Designing a minibinder against a SUKH-3 immunity protein

Our target is a SUKH-3 immunity protein from Myxococcus llanfairpwllgwyngyllgogerychwyrndrobwllllantysiliogogogochensis, and the sequence we use may represent just one domain of it.

Target sequence: MSMLLDDDVVSVLVAGGWFVEREIPTEPMRRGLEDEGIVMHSAAMKILRSLGGLQFHGRNGDLMRFDVGAACKWIDVDDLACVQALFSGSACPVACGEGMLYFVADDGKWFSLHEQWTVCYLMADLNTVLRFSLLGEFDLREAQVLEKHQVPPSYRG

The site spans strands, loops and short helical stretches. It offers a hydrophobic surface made of the target's Met100, Val119, Tyr121, Phe138, Leu140, Ala143 and Val145, along with charged and polar residues such as Arg59, Asn60, Asp62, Glu98 and Gln116.

We begin with a helical minibinder of 69 residues: METPIEAFLRELWRMSREEVAELLEDVDDIIEYFKSLPGTDPEELEEFERFLRKLKEALGSGSRRRKRR

Co-folded model of the target and the binder:
């Protein structure tokens, strides 16, 4: 067991088809990321092996999808360079939903990014990410407002 | 049940940078509205005000030329 999750979070995941020992093949997702120039490191692989392909409906019906293809549609090569500068050269997109993209670094830290590049959050673990996305727990003390130089040219308006 | 601030933030995440910038031209009115709501945690309000003003500053520094009537 590699994920420490609160009971209310687990309930939402189970409702979406997740179970603790779930494992799916990750090679198609790895290939898709590789085509976009993104390395699926071991932390990302563990997440996607367990949660990949699922979608969850959180509080108020907000959607979270562990869908690499969907997340990557928002990230071109210029966007990726900005993500890596903001967060980590190892940042790997693993989920999206309701205007946010979710990345995990090879050290297990998480990063959420507003699709229109207004704000990002650094989060310590998966449980915090799931509480953020599925339960609407937005800790504004952790919000980082993105400045013009941090944003790709296409979003500088 | 989500709080009024949580609901506002959830909607904010669905907006473009331009839409957020335009919305926040009225940031003082927005904050005054939330201060008028009963039961709102003062610390949550303080963090919210700080966040919105910082966001407005970041988005408005060079986009003030875009005007809505």
């Amino acid at each position: 067991m590699s994920m420490l999750l609160d009971d209310d979070v687990v309930s939402v995941l189970v409702a979406g088809g997740w179970f603790v020992e779930r494992e799916i093949p990750t090679e198609p997702m790895r290939r898709g990321l590789e085509d976009e120039g993104i390395v699926m490191h071991s932390a990302a692989m563990k997440i996607l092996r367990s949660l990949g392909g699922l979608q969850f409906h959180g509080r108020n019906g907000d959607l979270m999808r562990f869908d690499v293809g969907a997340a990557c549609k928002w990230i071109d090569v210029d966007d990726l360079a900005c993500v890596q500068a903001l967060f980590s050269g190892s940042a790997c997109p693993v989920a999206c939903g309701e205007g946010m993209l979710y990345f995990v670094a090879d050290d297990g830290k998480w990063f959420s990014l507003h699709e229109q590049w207004t704000v990002c959050y650094l989060m310590a673990d998966l449980n915090t990410v799931l509480r953020f996305s599925l339960l609407g727990e937005f800790d504004l003390r952790e919000a980082q407002v993105l400045e013009k130089h941090q944003v790709p040219p296409s979003y500088r308006g | 049940m989500e709080t009024p601030i949580e609901a506002f933030l959830r909607e904010l995440w669905r907006m473009s940078r331009e839409e957020v910038a335009e919305l926040l031209e009225d940031v003082d009115d927005i904050i005054e509205y939330f201060k008028s709501l009963p039961g709102t945690d003062p610390e949550e309000l303080e963090e919210f005000e700080r966040f919105l003003r910082k966001l407005k500053e970041a988005l408005g520094s060079g986009s003030r030329r875009r005007k809505r009537r």

Every structure here is computed, and every verdict on binding comes from a prediction about the interface, with nothing measured. Each round makes one mutation in the parent sequence, meaning the best design so far, and is judged against that parent.

Round 1. Met1Pro is predicted to bind better. At the binder's N-terminus, methionine has no consistent contact with the target, and proline only grazes the target's Arg59. Elsewhere, binder Arg17 loses its packing against Thr118. These contacts hardly explain the gain, though proline may help by stiffening the end of the chain. Pro1 enters the parent sequence.

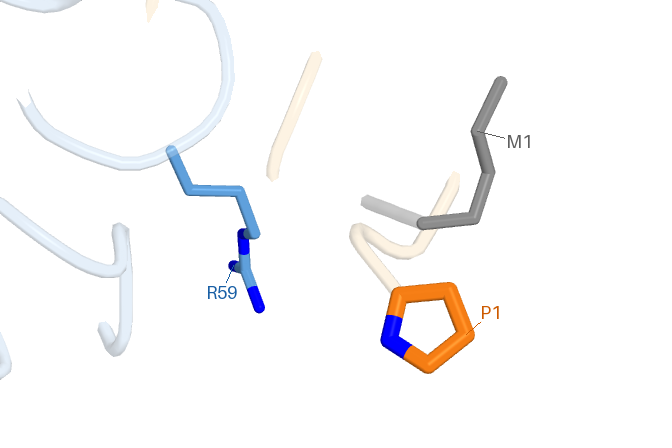
Met1Pro beside the target's Arg59, with the old side chain in gray, the new one in orange and target residues in blue. Throughout, dashed lines are the polar contacts of just the one model drawn; only those that persist from model to model count as bonds in the text.

Round 2. Arg17Gln gives a poorer predicted binder. From the binder's second helix, arginine hydrogen-bonds to the backbone of the target's Gln116 and Trp117 and lies against Gln116 and Tyr155. Glutamine keeps the Gln116 hydrogen bonds and touches Thr118, but gives up Trp117 and Tyr155, while binder Met15 and Ser16 also lose contacts. Arginine's reach seems to matter, so it stays.

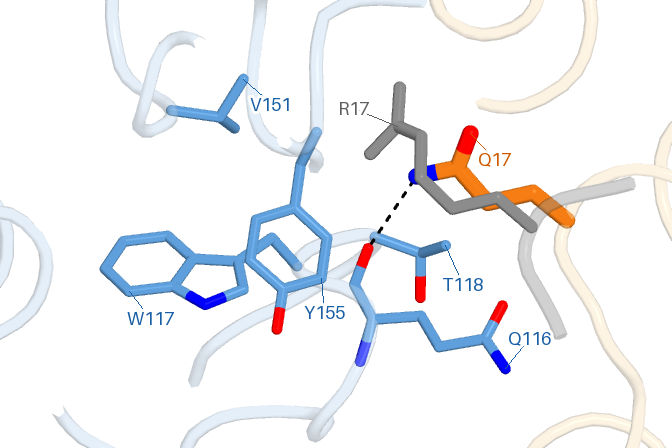
Arg17Gln with the target's Gln116, Trp117, Thr118, Val151 and Tyr155.

Round 3. Phe51Tyr is predicted to destabilize the complex severely. This phenylalanine, on the binder's third helix, nestles among the target's Val119, Leu140, Ala143 and Val145. With tyrosine, the binder cannot be placed reliably, so we have no new contacts to read. The added hydroxyl probably finds neither room nor a polar partner among those side chains, and we keep Phe51.

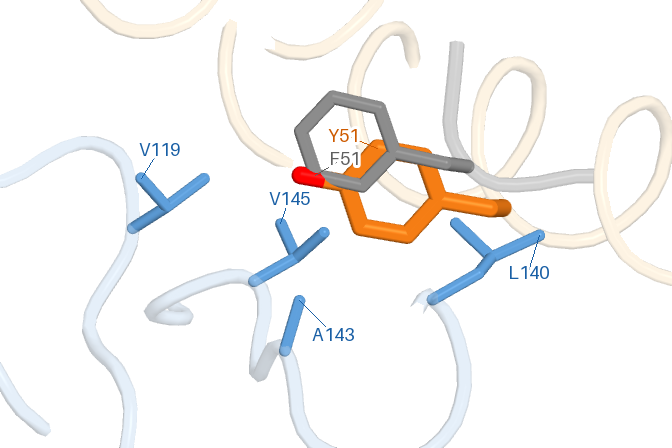
Phe51Tyr with the target's Val119, Leu140, Ala143 and Val145.

Round 4. Glu2Lys is expected to hurt. The glutamate, near the binder's N-terminus, hydrogen-bonds to the target's Asn60. Lysine trades that for a salt bridge with Glu137, but brings its positive charge close to Arg59 and Arg131. Binder Glu6 also loses its salt bridge with Arg59. The new ion pair apparently cannot pay for the repulsion and the lost bonds, so the parent stands.

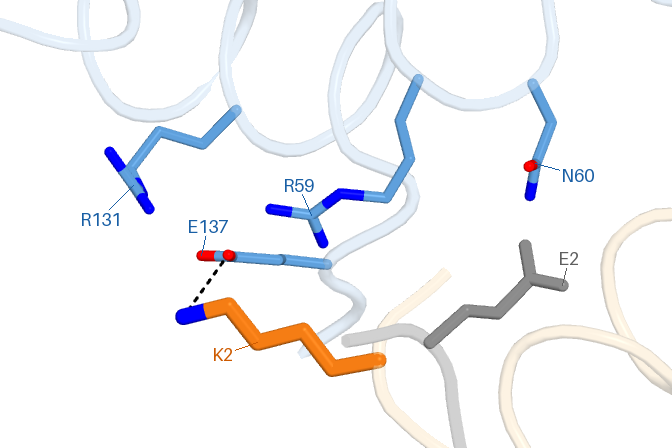
Glu2Lys with the target's Arg59, Asn60, Arg131 and Glu137.

Round 5. Ala58Glu is predicted to stabilize the complex. Late in the third helix, alanine only brushes the target's Val145 and Leu146. Glutamate extends along Val145 and Glu147 and hydrogen-bonds to the backbone of Lys148. Binder Lys54 now forms a salt bridge with Glu147, and binder Leu59 meets Thr118. Together these seem to outweigh having a negative charge near Glu147, and we carry Glu58 forward alongside Pro1.

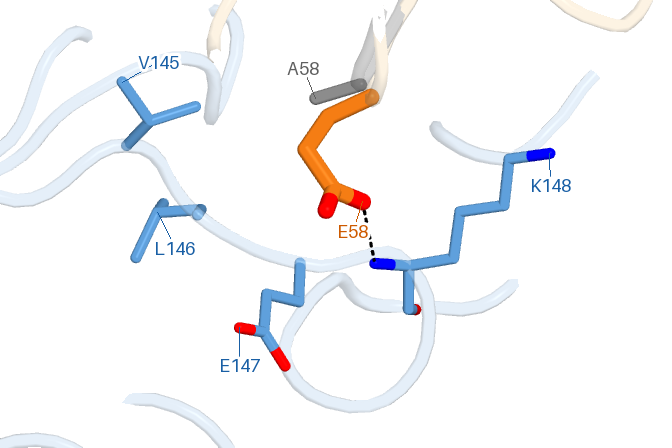
Ala58Glu with the target's Val145, Leu146, Glu147 and Lys148.

Round 6. Glu47Gln leaves predicted binding essentially unchanged. Both side chains rest against the target's Arg141 from the third helix. We might expect glutamate's charge to count beside an arginine, but the modelled contact is packing, which a neutral residue of similar shape can supply too. With nothing gained, the parent keeps Glu47.

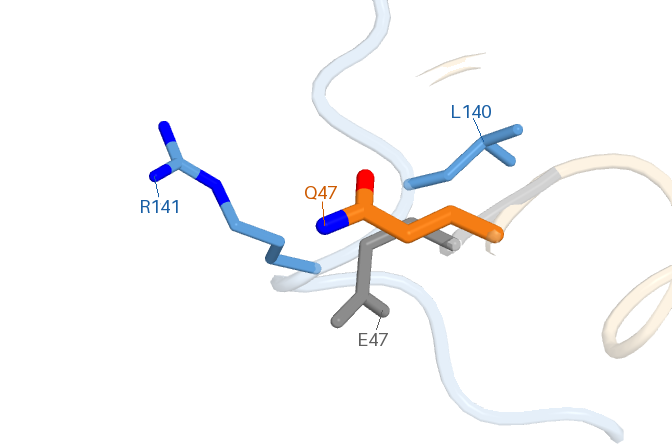
Glu47Gln with the target's Leu140 and Arg141.

Round 7. Leu55Thr is predicted to bind far worse. Leucine, one helical turn beyond binder Phe51, presses against the target's Thr118 and Val145. The threonine variant yields no trustworthy model of the complex. Threonine is shorter, more polar and less comfortable in a helix, and any of these could contribute. Leu55 remains.

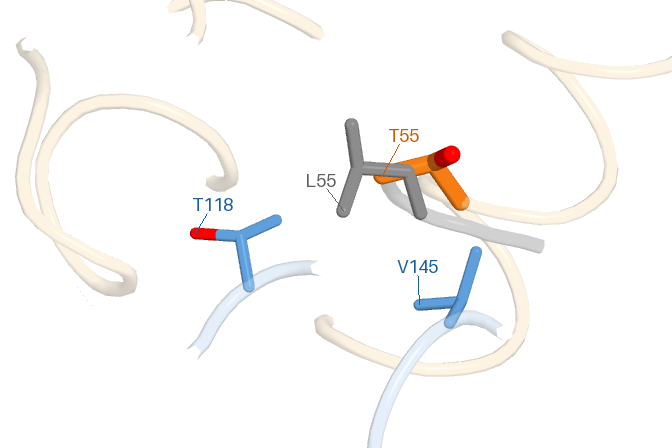
Leu55Thr with the target's Thr118 and Val145.

Round 8. With Glu2His, we get a poorer predicted binder. Histidine gives up the hydrogen bond to the target's Asn60 and makes only glancing contact with Leu135 and Gly136. Binder Arg10 also leaves Asn60, bonding instead to the backbone of Phe132 and Ser133. As with lysine, the contacts around Asn60 appear to be worth more than their replacements, so we retain Glu2.

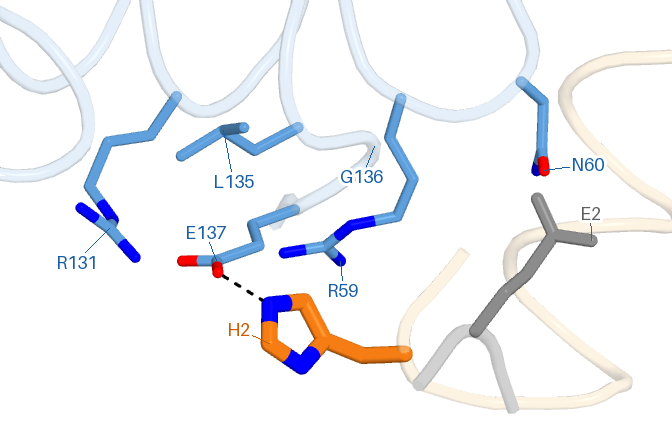
Glu2His with the target's Arg59, Asn60, Arg131, Leu135, Gly136 and Glu137.

Round 9. Glu58Tyr is predicted to destabilize the complex. Tyrosine spreads over the target's Thr118, Val145, Leu146 and Glu147 and hydrogen-bonds to the Trp117 backbone. However, glutamate's bond to Lys148 disappears, as do binder Lys54's salt bridge with Glu147 and binder Leu59's contact with Thr118. Those are the interactions that arrived with Glu58, which suggests they matter more than broad coverage. Glutamate keeps its place.

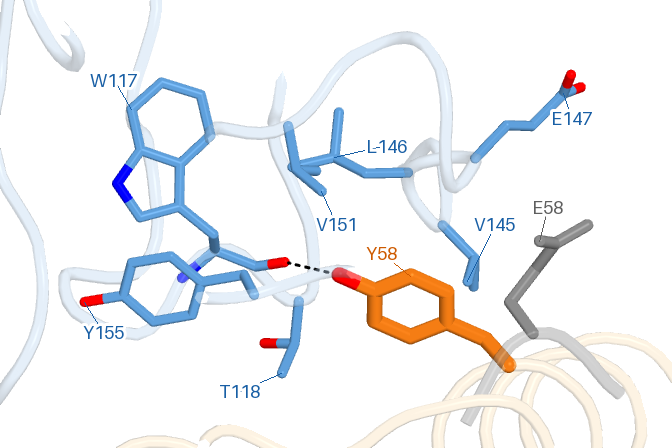
Glu58Tyr with the target's Trp117, Thr118, Val145, Leu146, Glu147, Val151 and Tyr155.

Round 10. Glu6Phe is expected to hurt a great deal. On the binder's first helix, Glu6 forms a salt bridge with the target's Arg59 and leans on Phe138. Phenylalanine preserves only the Phe138 contact, while binder Arg10 and Trp13 both lose theirs with that ring. The likely cost is a missing ion pair compounded by a bulky group disturbing its neighbors. We discard the mutation.

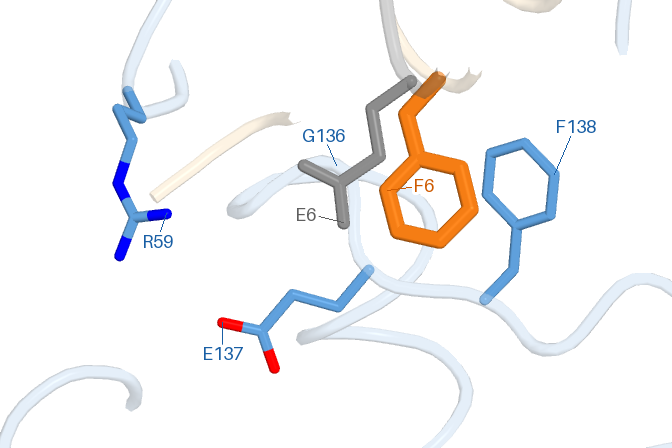
Glu6Phe with the target's Arg59, Gly136, Glu137 and Phe138.

Round 11. Phe48Asn makes a much poorer predicted binder. Phe48, on the third helix, sits against the target's Leu140, and with asparagine the prediction finds no dependable binding arrangement. A small polar amide is a poor substitute for a ring beside leucine, and it may also weaken the binder's own fold. The parent is unchanged.

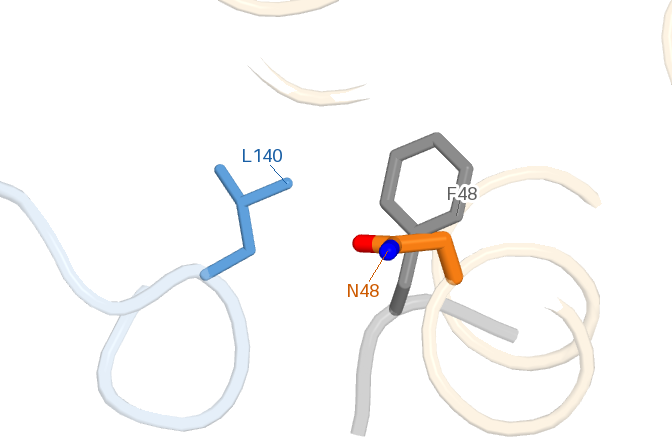
Phe48Asn with the target's Leu140.

Round 12. Glu6Val is predicted to bind worse. Valine still touches the target's Phe138 but cannot pair with Arg59, and binder Trp13 again loses contact with Phe138. New contacts between the binder's terminal Arg69 and the target's Ile75 do not make up the difference. Both hydrophobic replacements remove the salt bridge, pointing to a real role for the charge, with the smaller one costing less. Glu6 stays.

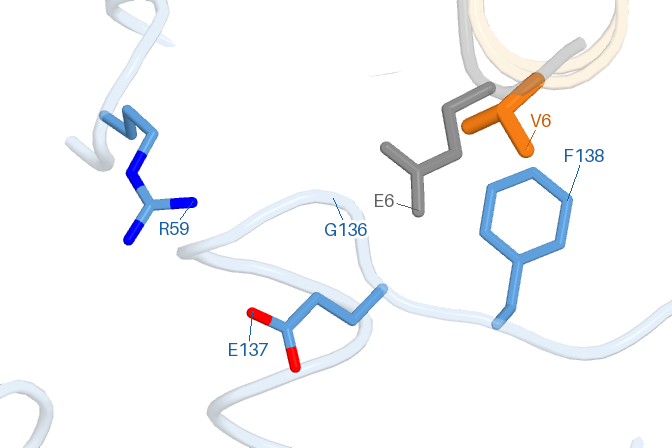
Glu6Val with the target's Arg59, Gly136, Glu137 and Phe138.

Round 13. Leu9Met is predicted to destabilize the complex sharply. From the first helix, both residues contact the target's Phe138 and Leu140. Around them, binder Arg10 loses Phe138, binder Met15 loses its backbone hydrogen bond to His114, and binder Trp13 gains Phe132. Methionine may seat the helix differently, although the contacts only partly explain so large an effect. We keep leucine.

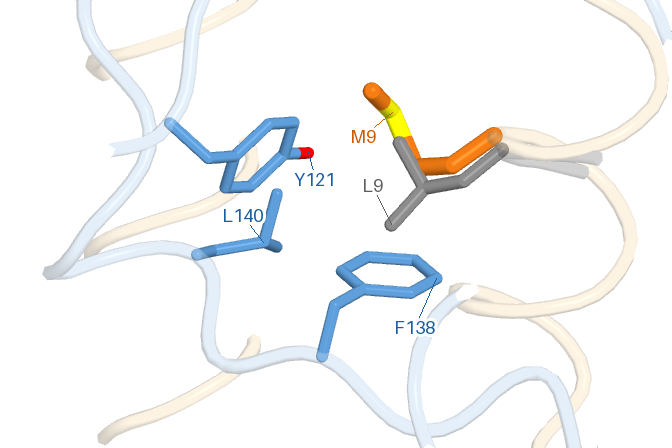
Leu9Met with the target's Tyr121, Phe138 and Leu140.

Round 14. Lys54Gly is expected to hurt badly. This third-helix lysine lies across the target's Val145 and forms a salt bridge with Glu147. The glycine variant has no reliable docked structure. Glycine removes both the packing and the charge and tends to loosen a helix, so we cannot separate these causes. Lys54 is retained.

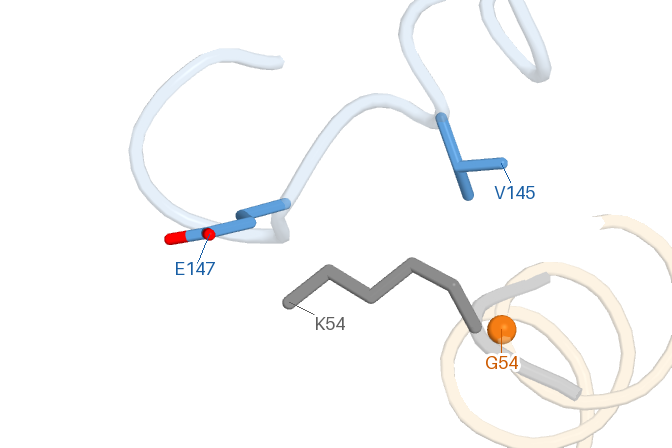
Lys54Gly with the target's Val145 and Glu147.

Round 15. Leu9Phe is a far poorer predicted binder than its parent. The ring reaches the target's Phe138 and Leu140, just as leucine does, but binder Arg10 and Trp13 lose Phe138 and the bond from binder Met15 to His114 breaks. Binder Glu47 also comes near the like charge of Asp139. Taken with methionine, this suggests the position needs leucine's shape as well as its hydrophobicity, and Leu9 stays.

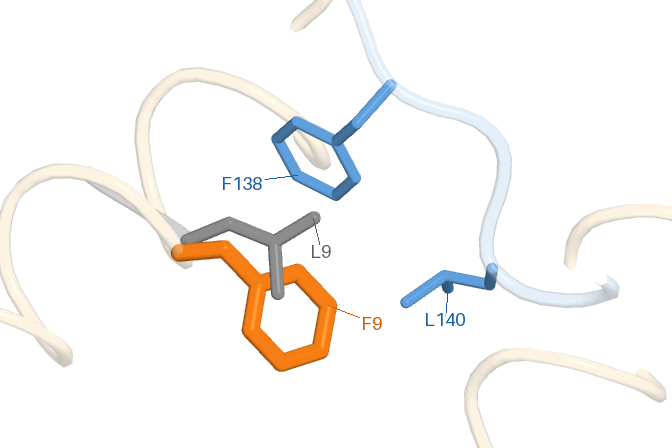
Leu9Phe with the target's Phe138 and Leu140.

Round 16. For Phe51Leu, the prediction is worse binding. Leucine holds on to the target's Val145 but no longer reaches Val119, Leu140 or Ala143. Binder Phe48 also loses Leu140, and gains elsewhere, including a hydrogen bond from binder Trp13 to Tyr121, do not compensate. Leucine seems to underfill a space where tyrosine is too large or too polar, so phenylalanine remains.

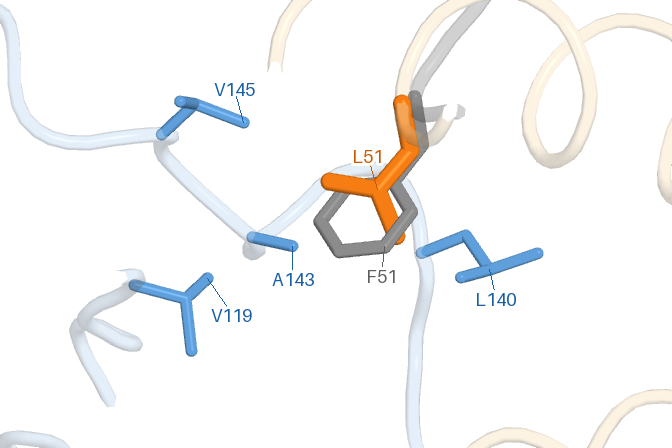
Phe51Leu with the target's Val119, Leu140, Ala143 and Val145.

Round 17. Glu2Asp is expected to hurt. Aspartate keeps the hydrogen bond to the target's Asn60 and even adds a salt bridge with Arg59, so the contacts do not explain this result. Keeping the charge and the Asn60 bond is evidently not enough, and glutamate's extra length may matter too. The parent keeps Glu2.

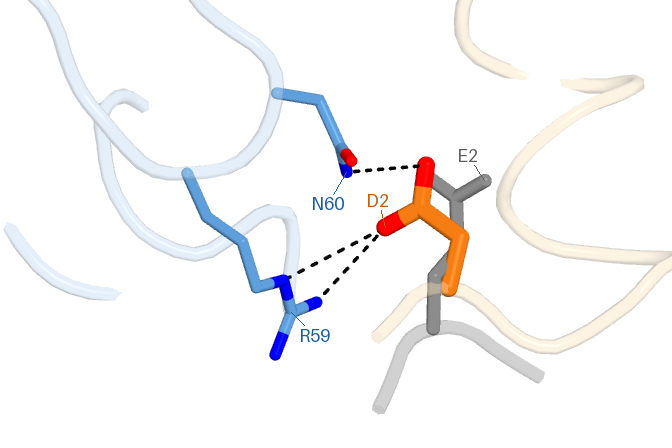
Glu2Asp with the target's Arg59 and Asn60.

Round 18. Arg10His is predicted to bind much worse. Arginine, on the first helix, lies against the target's Asn60, Asp62 and Phe138. Histidine keeps these partners and adds a hydrogen bond to Asp62, but binder Glu2 loses its bond to Asn60 and binder Met15 its bond to His114. Those losses, and perhaps the removal of a positive charge near Asp62, may account for the drop. We stay with Arg10.

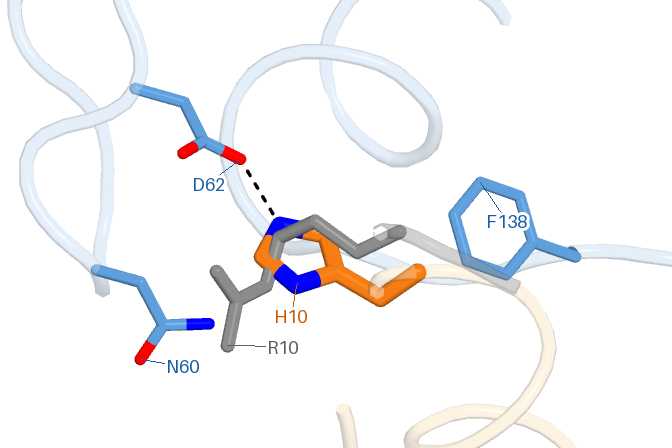
Arg10His with the target's Asn60, Asp62 and Phe138.

Round 19. Trp13His gives a far better predicted binder. Tryptophan, on the first helix, contacts the target's Met100, Val119, Tyr121 and Phe138, with a backbone hydrogen bond to His114. Histidine lets go of Val119, keeps the rest and adds a hydrogen bond to Tyr121, while binder Lys54 gains packing against Glu147. A smaller ring that can pair with the tyrosine hydroxyl plausibly fits this partly polar spot more comfortably. His13 joins the parent sequence.

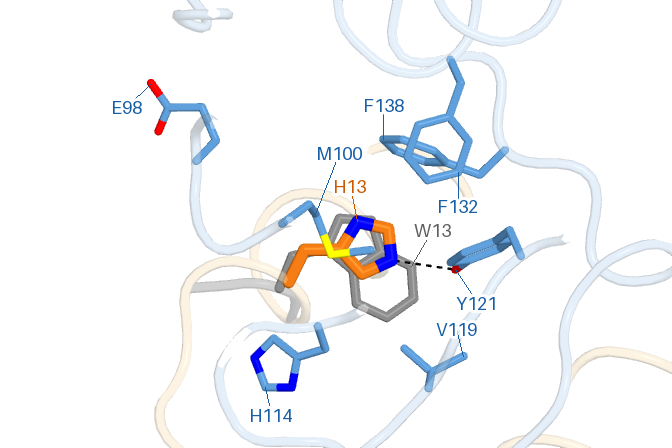
Trp13His with the target's Glu98, Met100, His114, Val119, Tyr121, Phe132 and Phe138.

The best design overall therefore carries Met1Pro, Ala58Glu and Trp13His. It is predicted to bind far better than the starting design, with a confidently modelled interface.

Final sequence: PETPIEAFLRELHRMSREEVAELLEDVDDIIEYFKSLPGTDPEELEEFERFLRKLKEELGSGSRRRKRR

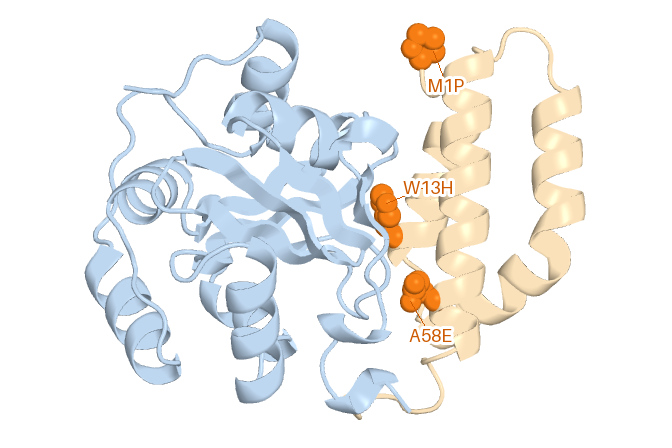
The whole final complex, with the target in pale blue, the binder in pale orange and the side chains that differ from the start as orange spheres.

So what does this target want? The predictions favor closely fitted hydrophobic side chains on the binder's first and third helices: Leu9 against the target's Phe138 and Leu140, Phe48 against Leu140, Phe51 among Val119, Leu140, Ala143 and Val145, and Leu55 against Thr118 and Val145. At binder position 13 they prefer histidine, a compact ring that hydrogen-bonds to the target's Tyr121.

Around that core, they favor long charged side chains. Binder Glu2 and Glu6 engage the target's Asn60 and Arg59, Arg10 lies by Asn60 and Phe138, and Arg17 reaches Gln116, Trp117 and Tyr155. On the third helix, binder Lys54 pairs with the target's Glu147 and Glu58 bonds to the Lys148 backbone. Proline is preferred to methionine at position 1, for unclear reasons, and position 47 accepts glutamate or glutamine.

The predictions advise against polar groups at binder positions 48, 51 and 55, a different shape at 9 or 51, hydrophobic residues at 6, a positive charge at 2, and shorter side chains at 2, 10, 17 or 54. They also caution against chasing an extra contact, since a new bond or broader packing can come at the expense of neighbors that already fit.